The target is a bacterial cupin type-2 domain-containing protein.

Target sequence: MEVVRLWEEEGVTVPEPYHRHIKIVLAPDKRNVAEITFSHVAIYPHGKTDYHSHDRPELIIVTAGRGKSICDGREIQVEPDMALWAKAGEKHQMINECDEMMKLLTVFTPAYRAEDLLGGILEAARKDS

Starting binder sequence: QELSEEEQEEIDQIMKKNMLAQWRINQKLMKKARKIGGAEGKEIAEALREQQEASWKAYFSSR

This is the structural model for those sequences.
């Protein structure tokens, strides 16, 4: 059994305009988990993700904070203990509407390599230069 | 003497690859720290975490 204390995990802070802290916890190239990529995402107060999609499904569980999810033009209010299933190709955005961090647990299946996700984060910063 | 767009792209890709290589090394060291365990393993893991986070911050600040 693999046990992880999320508050001890290393993360990367992505700067504005989508200011958030991302911890990649389980992946093929992190703890040798082939089946999923599991991450903890903290969105700063009144912050947001970009409006995006992936080529595979994503499970999103809200564990703290309140706000809304925008999916294909529809708004859904979100709060702790909600789970959202973003289908492959389905554009979505998470928006933190409170004065505290919005915390999400996210799972991709099939797994992305952590290196590929980190590469995308680094690439985005390169283009903003 | 200004770099071409191609030259700048090549340098940027090398910098990105270097950051990922550092991350890979850090993950291997973190795995060893977890095997040590106890207070010593936790101290080592905390230092590795802080080091990696500082590297991310430096990268984003240089962009």
């Amino acid at each position: 059994m693999e046990v992880v204390r999320l508050w001890e995990e290393e993360g990367v802070t992505v700067p504005e305009p989508y200011h958030r802290h991302i911890k990649i916890v389980l992946a093929p190239d992190k703890r040798n988990v082939a089946e999923i990529t599991f991450s903890h995402v903290a969105i700063y107060p009144h912050g947001k993700t970009d409006y995006h999609s992936h080529d595979r499904p994503e499970l999103i569980i809200v564990t703290a904070g309140r706000g809304k999810s925008i999916c294909d033009g529809r708004e859904i209010q979100v709060e702790p203990d909600m789970a959202l299933w973003a289908k492959a190709g389905e554009k979505h955005q998470m928006i933190n509407e409170c004065d505290e961090m919005m915390k999400l647990l996210t799972v991709f299946t099939p797994a992305y390599r952590a290196e590929d996700l980190l590469g995308g984060i680094l690439e985005a910063a390169r283009k903003d230069s | 003497q200004e770099l071409s767009e191609e030259e700048q792209e090549e340098i940027d890709q090398i910098m990105k690859k270097n950051m990922l290589a550092q991350w890979r090394i850090n993950q291997k060291l973190m795995k060893k720290a977890r095997k040590i365990g106890g207070a010593e393993g936790k101290e080592i893991a905390e230092a590795l975490r802080e080091q990696q986070e500082a590297s991310w911050k430096a990268y984003f600040s240089s962009r």

Every structure and outcome here is a computed prediction, and none comes from a laboratory measurement.

Do D12F and W56I together compromise predicted binding relative to the starting design?

Result: No, they improve it. In the binder's first helix, Phe12 rests against the target's Arg126, as Asp12 does. In the second helix, Ile56 gives up tryptophan's hydrogen bond to target Glu10 and its packing with Val12 and Leu118, keeping Leu122 and reaching Pro15. The binder shifts, bringing its Met19 onto Leu122 and its Met30 onto Glu10. A smaller hydrophobic residue may let the helices settle better, but neither replacement is tested alone. Both carry forward, making this candidate the current lead.

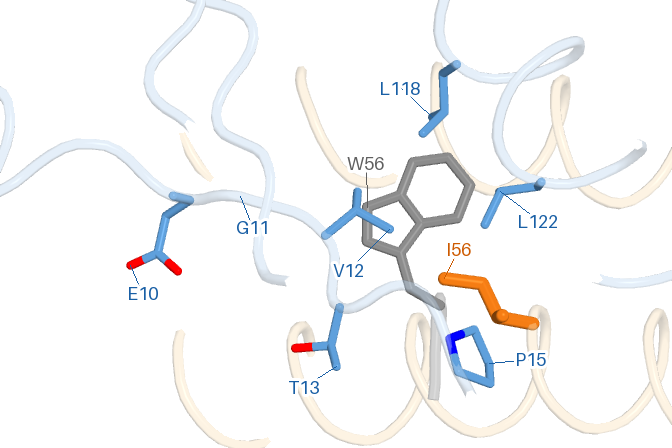
W56I, with the old side chain gray, the new one orange and target residues blue, including Glu10, Val12, Pro15, Leu118 and Leu122. The close-ups each come from a single predicted structure, whose polar contacts are dashed; the discussion ignores those that don't recur across predictions.

Following Y59R and F60L, how does the binder's predicted binding compare with the current lead's?

Result: It is far worse, and no reliable bound arrangement emerges. In the lead, these rings at the end of the second helix cover target Leu122 and Arg126, with Phe60 also reaching Pro15, Ala125 and Ser129. Losing both flat surfaces, while putting a positive charge near Arg126, plausibly undoes this patch.

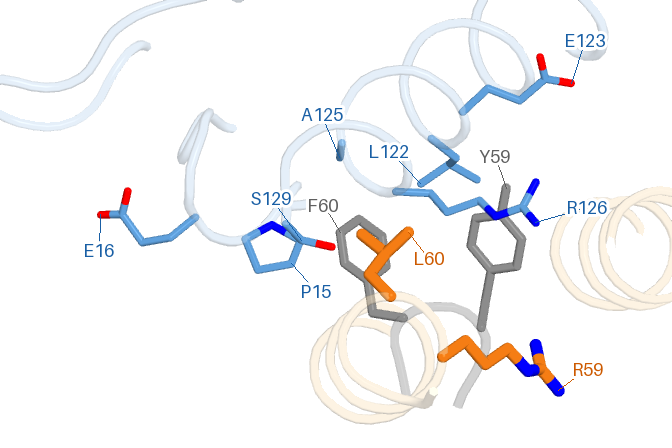
Y59R and F60L beside target Pro15, Leu122, Ala125 and Arg126.

What is the predicted consequence of Q13M and L20A for target engagement?

Result: Probably much weaker engagement, with the binder's placement left uncertain. The lead's Gln13 hydrogen-bonds to target Glu123, and its Leu20 lies against Glu115, Leu118 and Gly119 on the same target helix. Methionine cannot donate that bond, and alanine fills little of leucine's space. Either loss could be responsible.

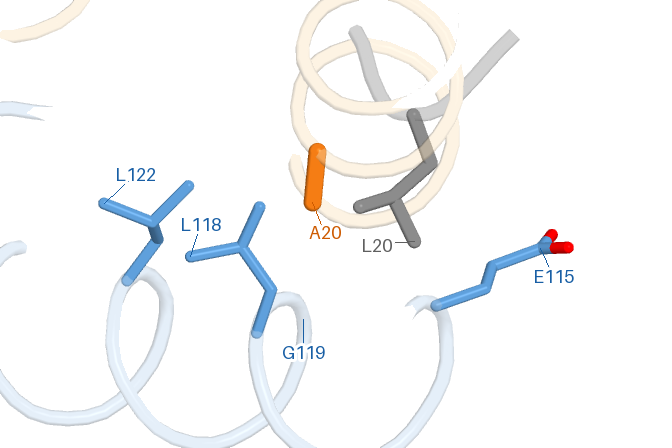
L20A beside target Glu115, Leu118, Gly119 and Leu122.

Suppose F12G and I56L are swapped in. Would that be an upgrade for predicted binding?

Result: No, it is more of a wash. The binder's Gly12 only grazes target Arg126, while Leu56 keeps Leu122 but loses Pro15. A hydrogen bond also appears between binder Gln27 and target Lys30. Unless the effects cancel, the ring at position 12 seems dispensable and either aliphatic residue serves at 56. The lead stays.

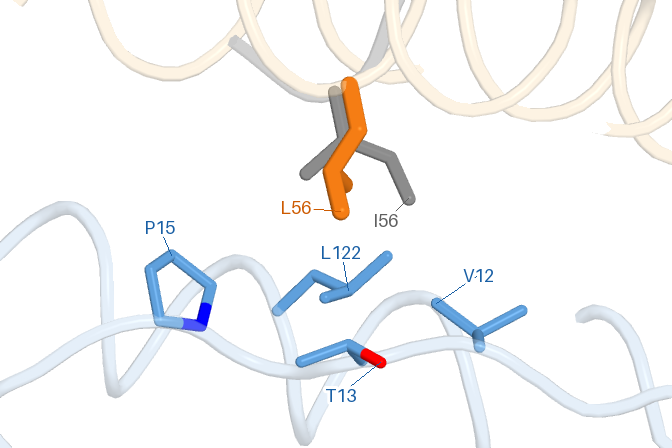
I56L beside target Val12, Thr13, Pro15 and Leu122.

Is the Y59F candidate predicted to bind worse than the current lead?

Result: Yes, worse. The binder's Tyr59 lies across target Leu122, Glu123 and Arg126, with a backbone hydrogen bond to Arg126. Phe59 keeps only Leu122, and the binder shifts, drawing its Ile56 away from Pro15 and Leu122. Tyrosine's hydroxyl may suit the ring to these charged neighbors, although it makes no identified bond itself.

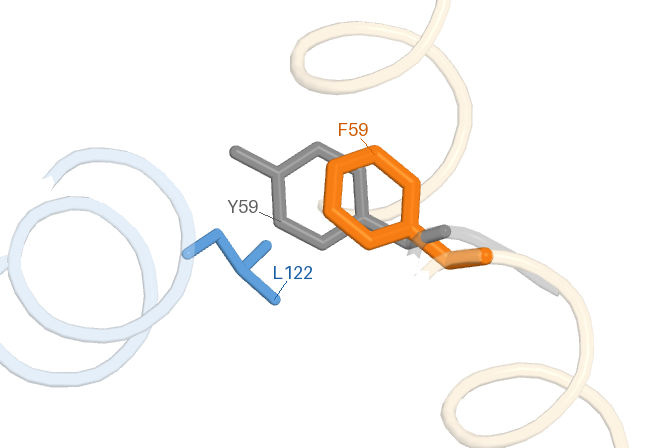
Y59F beside target Leu122, with the earlier binder overlaid on the new pose.

Is the S61Q candidate expected to bind the target worse?

Result: No, about equally. Binder position 61, at the end of the second helix, makes no lasting contact with the target as serine or glutamine. Exchanging polar residues away from the interface evidently matters little, and the lead keeps serine.

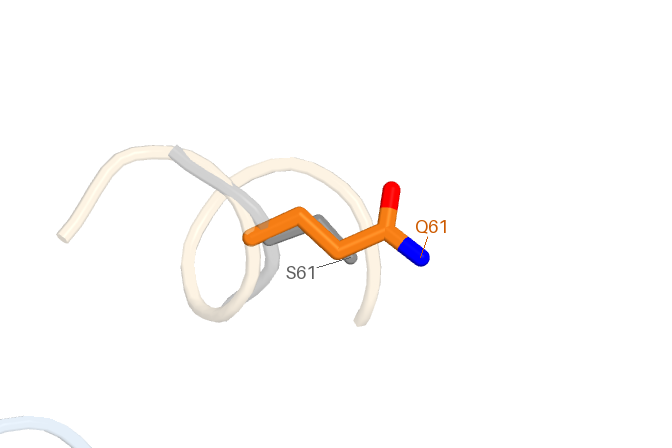
S61Q, with no target residue near enough to be drawn.

Does Y59H compromise predicted binding relative to the current lead?

Result: Yes, severely, and the model cannot place the binder with confidence. Histidine's smaller, more polar ring presumably cannot replace Tyr59's packing across target Leu122, Glu123 and Arg126. Since phenylalanine costs less, a broad hydrophobic face seems the first requirement here.

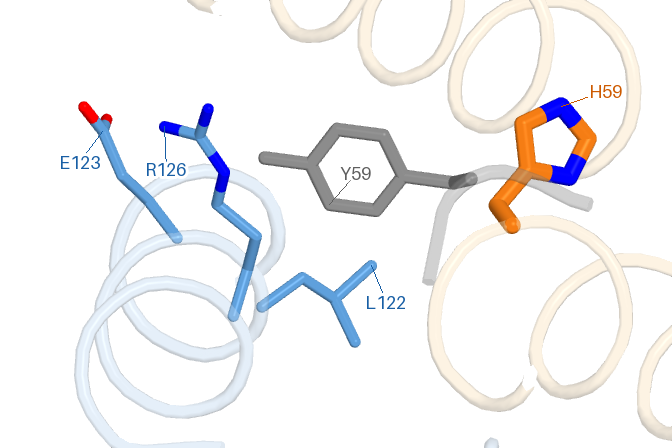
Y59H beside target Leu122, Glu123 and Arg126.

Following Q52E, how does predicted binding compare with that of the current lead?

Result: It is worse. Gln52, in the binder's second helix, hydrogen-bonds to the backbone of target Gly11, whereas Glu52 merely brushes Gly11 and Val12. Glutamate has a similar shape but no amide to donate a hydrogen bond, and its charge may be unwelcome near the target's acidic Glu9 and Glu10.

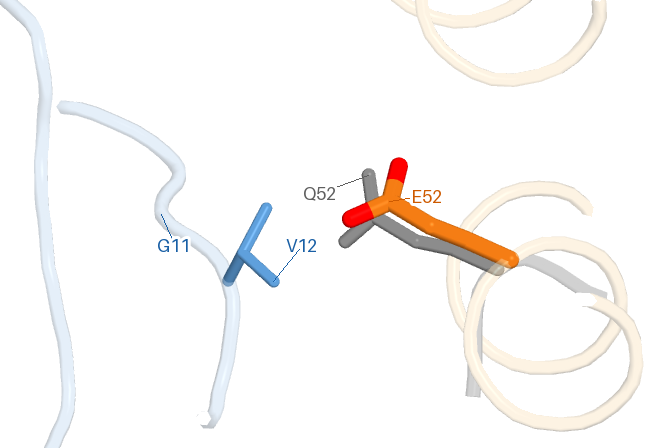
Q52E beside target Gly11 and Val12.

What does F60H do to predicted target engagement?

Result: It probably strengthens it. The binder's His60 keeps phenylalanine's packing on target Pro15 and Ala125, lets go of Leu122, Arg126 and Ser129, and adds a hydrogen bond to the backbone of Glu16. Binder Tyr59 and Ser62 also give up hydrogen bonding to Arg126, though Ser62's backbone still bonds there. A ring that both packs and bonds to this target loop appears to outweigh those losses. His60 joins Phe12 and Ile56 in the current lead.

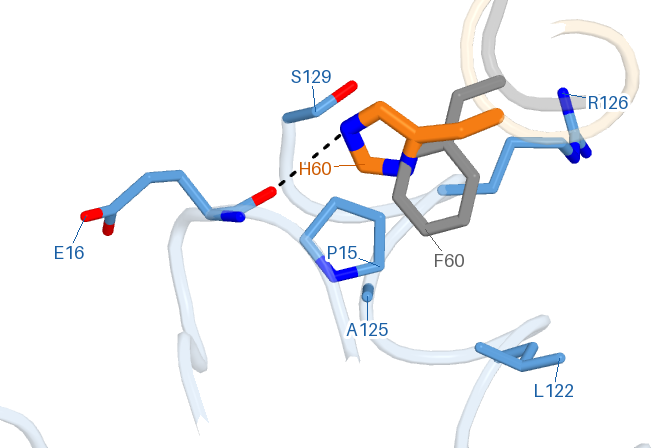
F60H beside target Pro15, Glu16, Leu122, Ala125 and Arg126.

Suppose L20Y is swapped in. Would predicted binding get an upgrade?

Result: No, a large downgrade, with no dependable model of the complex. The binder's Leu20 fits against target Glu115, Leu118 and Gly119. Glycine lets a neighboring helix approach closely, so a long, rigid tyrosine may wedge the helices apart. With the earlier alanine candidate, this suggests a narrow size preference.

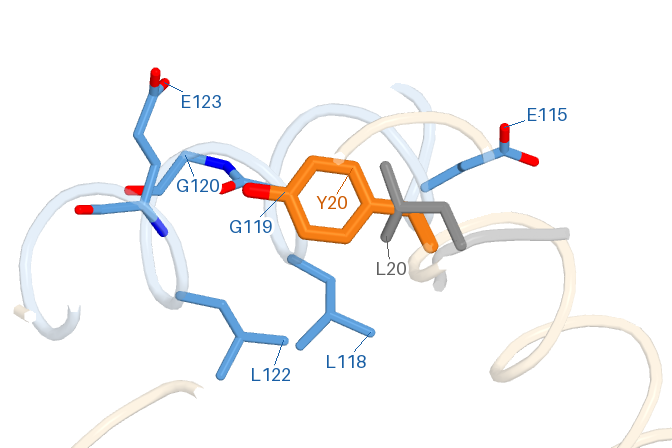
L20Y overlaid on the earlier design's pose, beside target Glu115, Leu118, Gly119 and Leu122.

Is the candidate with H60N and S62D predicted to bind worse than the current lead?

Result: Yes, far worse. The binder's Asn60 touches target Pro15 and Arg126 but loses Ala125 and the bond to Glu16. In the binder's tail, Asp62 loses serine's backbone bond to Arg126 and finds no stable partner, despite its complementary charge. Binder Tyr59 regains its backbone bond to Arg126, apparently too little compensation. The two replacements' effects cannot be separated.

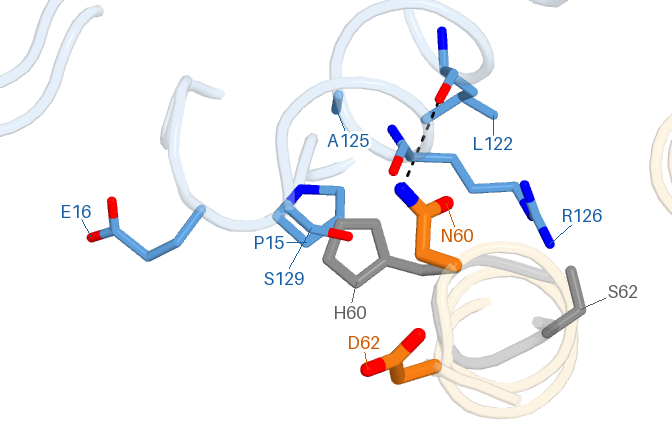
H60N and S62D beside target Pro15, Glu16, Ala125 and Arg126.

Is the R24L candidate expected to bind the target worse?

Result: Yes, worse. Arg24, in the binder's first helix, forms a salt bridge with target Glu115. Leu24 still touches that glutamate but cannot pair with its charge, and binder Lys16 loses its packing against Glu123. Hydrophobic contact seems a poor substitute for the ion pair.

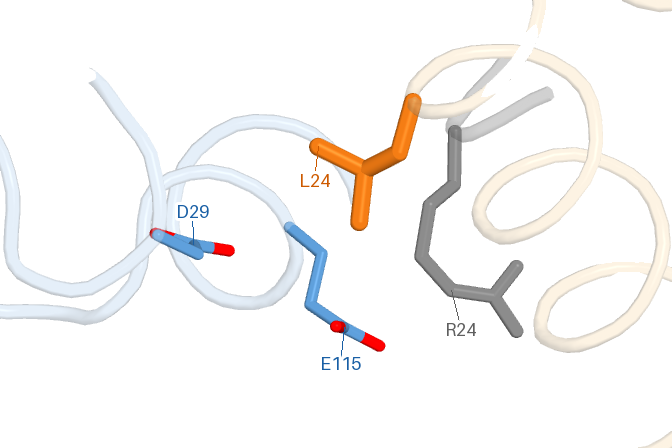
R24L beside target Asp29 and Glu115.

Does Q27S compromise predicted binding relative to the current lead?

Result: Yes, greatly, leaving no trustworthy bound pose. The lead's Gln27 hydrogen-bonds to target Lys30, which serine is probably too short to reach. Serine also favors helices less. The lost bond alone hardly explains so large a drop, since the previous lead manages without it.

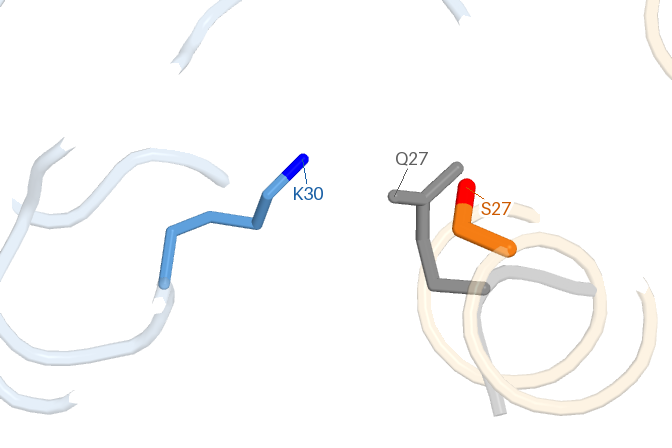
Q27S overlaid on the earlier design's pose, beside target Lys30.

Following Y59F, now with His60 alongside, how does predicted binding compare with the current lead's?

Result: It is worse again. This time the binder's Phe59 keeps tyrosine's packing on target Leu122, Glu123 and Arg126 and gains a backbone hydrogen bond to Arg126, while binder Gln13 loses its bond to Glu123. These contacts offer no clear explanation, but tyrosine is preferred in both backgrounds.

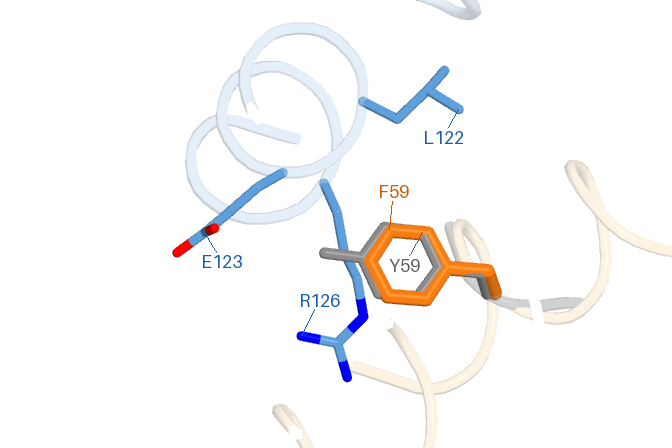
Y59F beside target Leu122, Glu123 and Arg126.

What is the predicted consequence of F12V and L20K for target engagement?

Result: Probably far weaker engagement, and the binder has no well-defined position. Valine replaces the ring resting on target Arg126, while lysine puts a charge where Leu20 meets Leu118 and Gly119. Lysine is the likelier cause, given that an earlier candidate tolerates glycine at 12, but the pairing leaves this unproven.

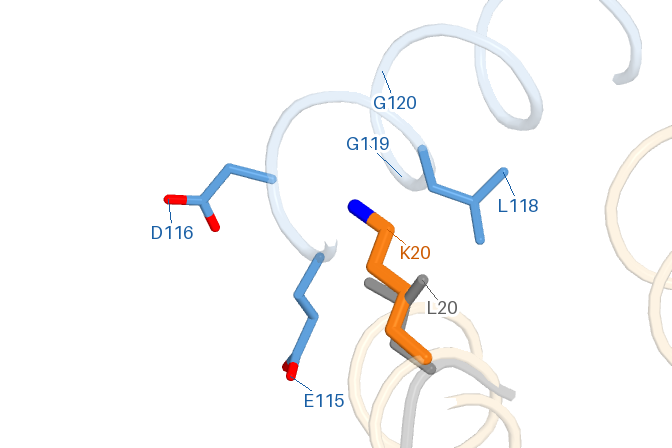
L20K overlaid on the earlier design's pose, beside target Glu115, Leu118 and Gly119.

Suppose H60L is swapped in. Would that be an upgrade for predicted binding?

Result: No, a steep downgrade. The binder's Leu60 packs against target Pro15, Ala125 and Arg126 but cannot bond to Glu16. Nearby, binder Ile56 leaves Pro15, and Ser62 and Arg63 lose hydrogen bonds to Arg126 and Ser129, respectively. Phenylalanine also lacks the Glu16 bond yet costs less, so a flat ring probably matters too.

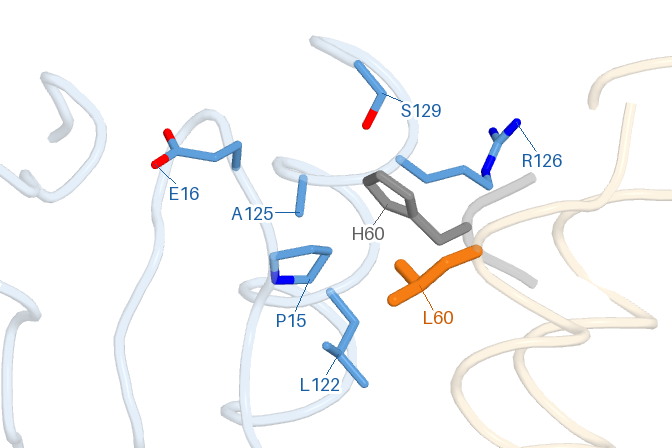
H60L beside target Pro15, Glu16, Ala125 and Arg126.

Is the candidate with E9D and K16M predicted to bind worse than the current lead?

Result: Yes, much worse. Shortening the binder's Glu9 to aspartate removes a like-charge approach to target Glu123, which ought to help. However, Met16 keeps lysine's packing on Gly119 and Glu123 without its salt bridge, and binder Gln13 loses its bond to Glu123 as well. A new bond from binder Tyr59 to that glutamate does not make up the difference. The lost charge pairing is a plausible cause, though neither replacement is isolated.

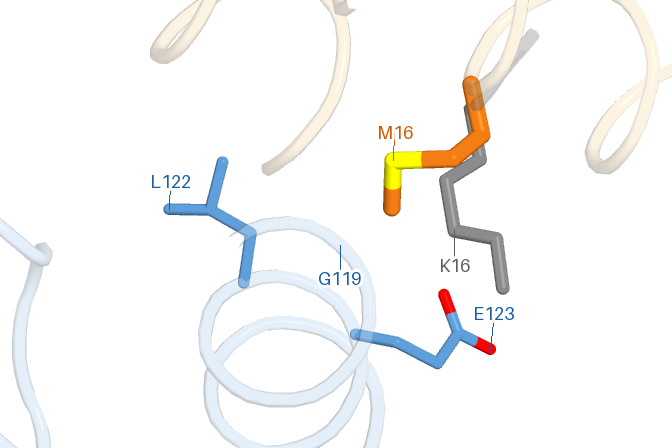
K16M beside target Gly119, Leu122 and Glu123.

The best design overall carries D12F, W56I and F60H. It is predicted to bind far better than the starting design, with a confidently modelled interface.

Final binder sequence: QELSEEEQEEIFQIMKKNMLAQWRINQKLMKKARKIGGAEGKEIAEALREQQEASIKAYHSSR

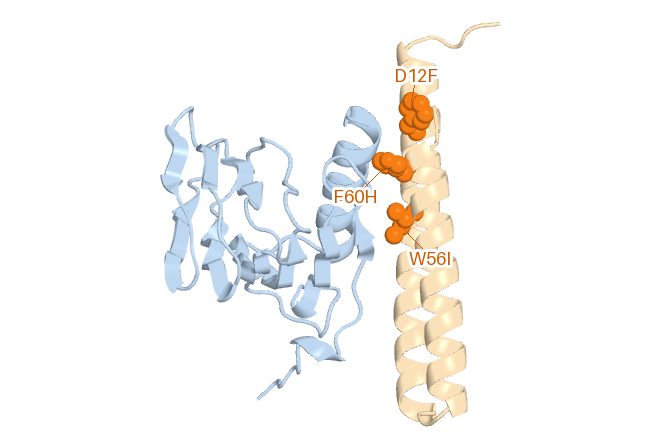
The whole final complex, with the target pale blue, the binder pale orange and side chains that differ from the start as orange spheres.

The predictions favor a binder that covers the target helix from Ala114 to Arg126 with fitted hydrophobic side chains and pairs with the polar groups around it. On the binder's first helix, they favor leucine at 20 against Leu118 and Gly119, where every candidate with a smaller, bulkier or charged residue fares badly. Met19 and Trp23 extend that packing, though neither is varied. Positive charges at 16 and 24 meet the target's Glu123 and Glu115, and glutamines at 13 and 27 reach Glu123 and Lys30. The evidence is direct for 24 and 27, while that for 13 and 16 comes from paired replacements.

On the second helix, the predictions favor a neutral amide at 52 for the backbone of target Gly11, an aliphatic residue such as isoleucine or leucine at 56 against Leu122, and tyrosine at 59 across Leu122, Glu123 and Arg126. At 60 they favor histidine, which both packs on Pro15 and bonds to the backbone of Glu16. Binder positions 12 and 61 appear more forgiving.

The changes they disfavor are trading salt bridges for hydrophobic contact, shortening Gln27, putting an acid at 52, disturbing the fit of Leu20, and removing the rings at 59 and 60.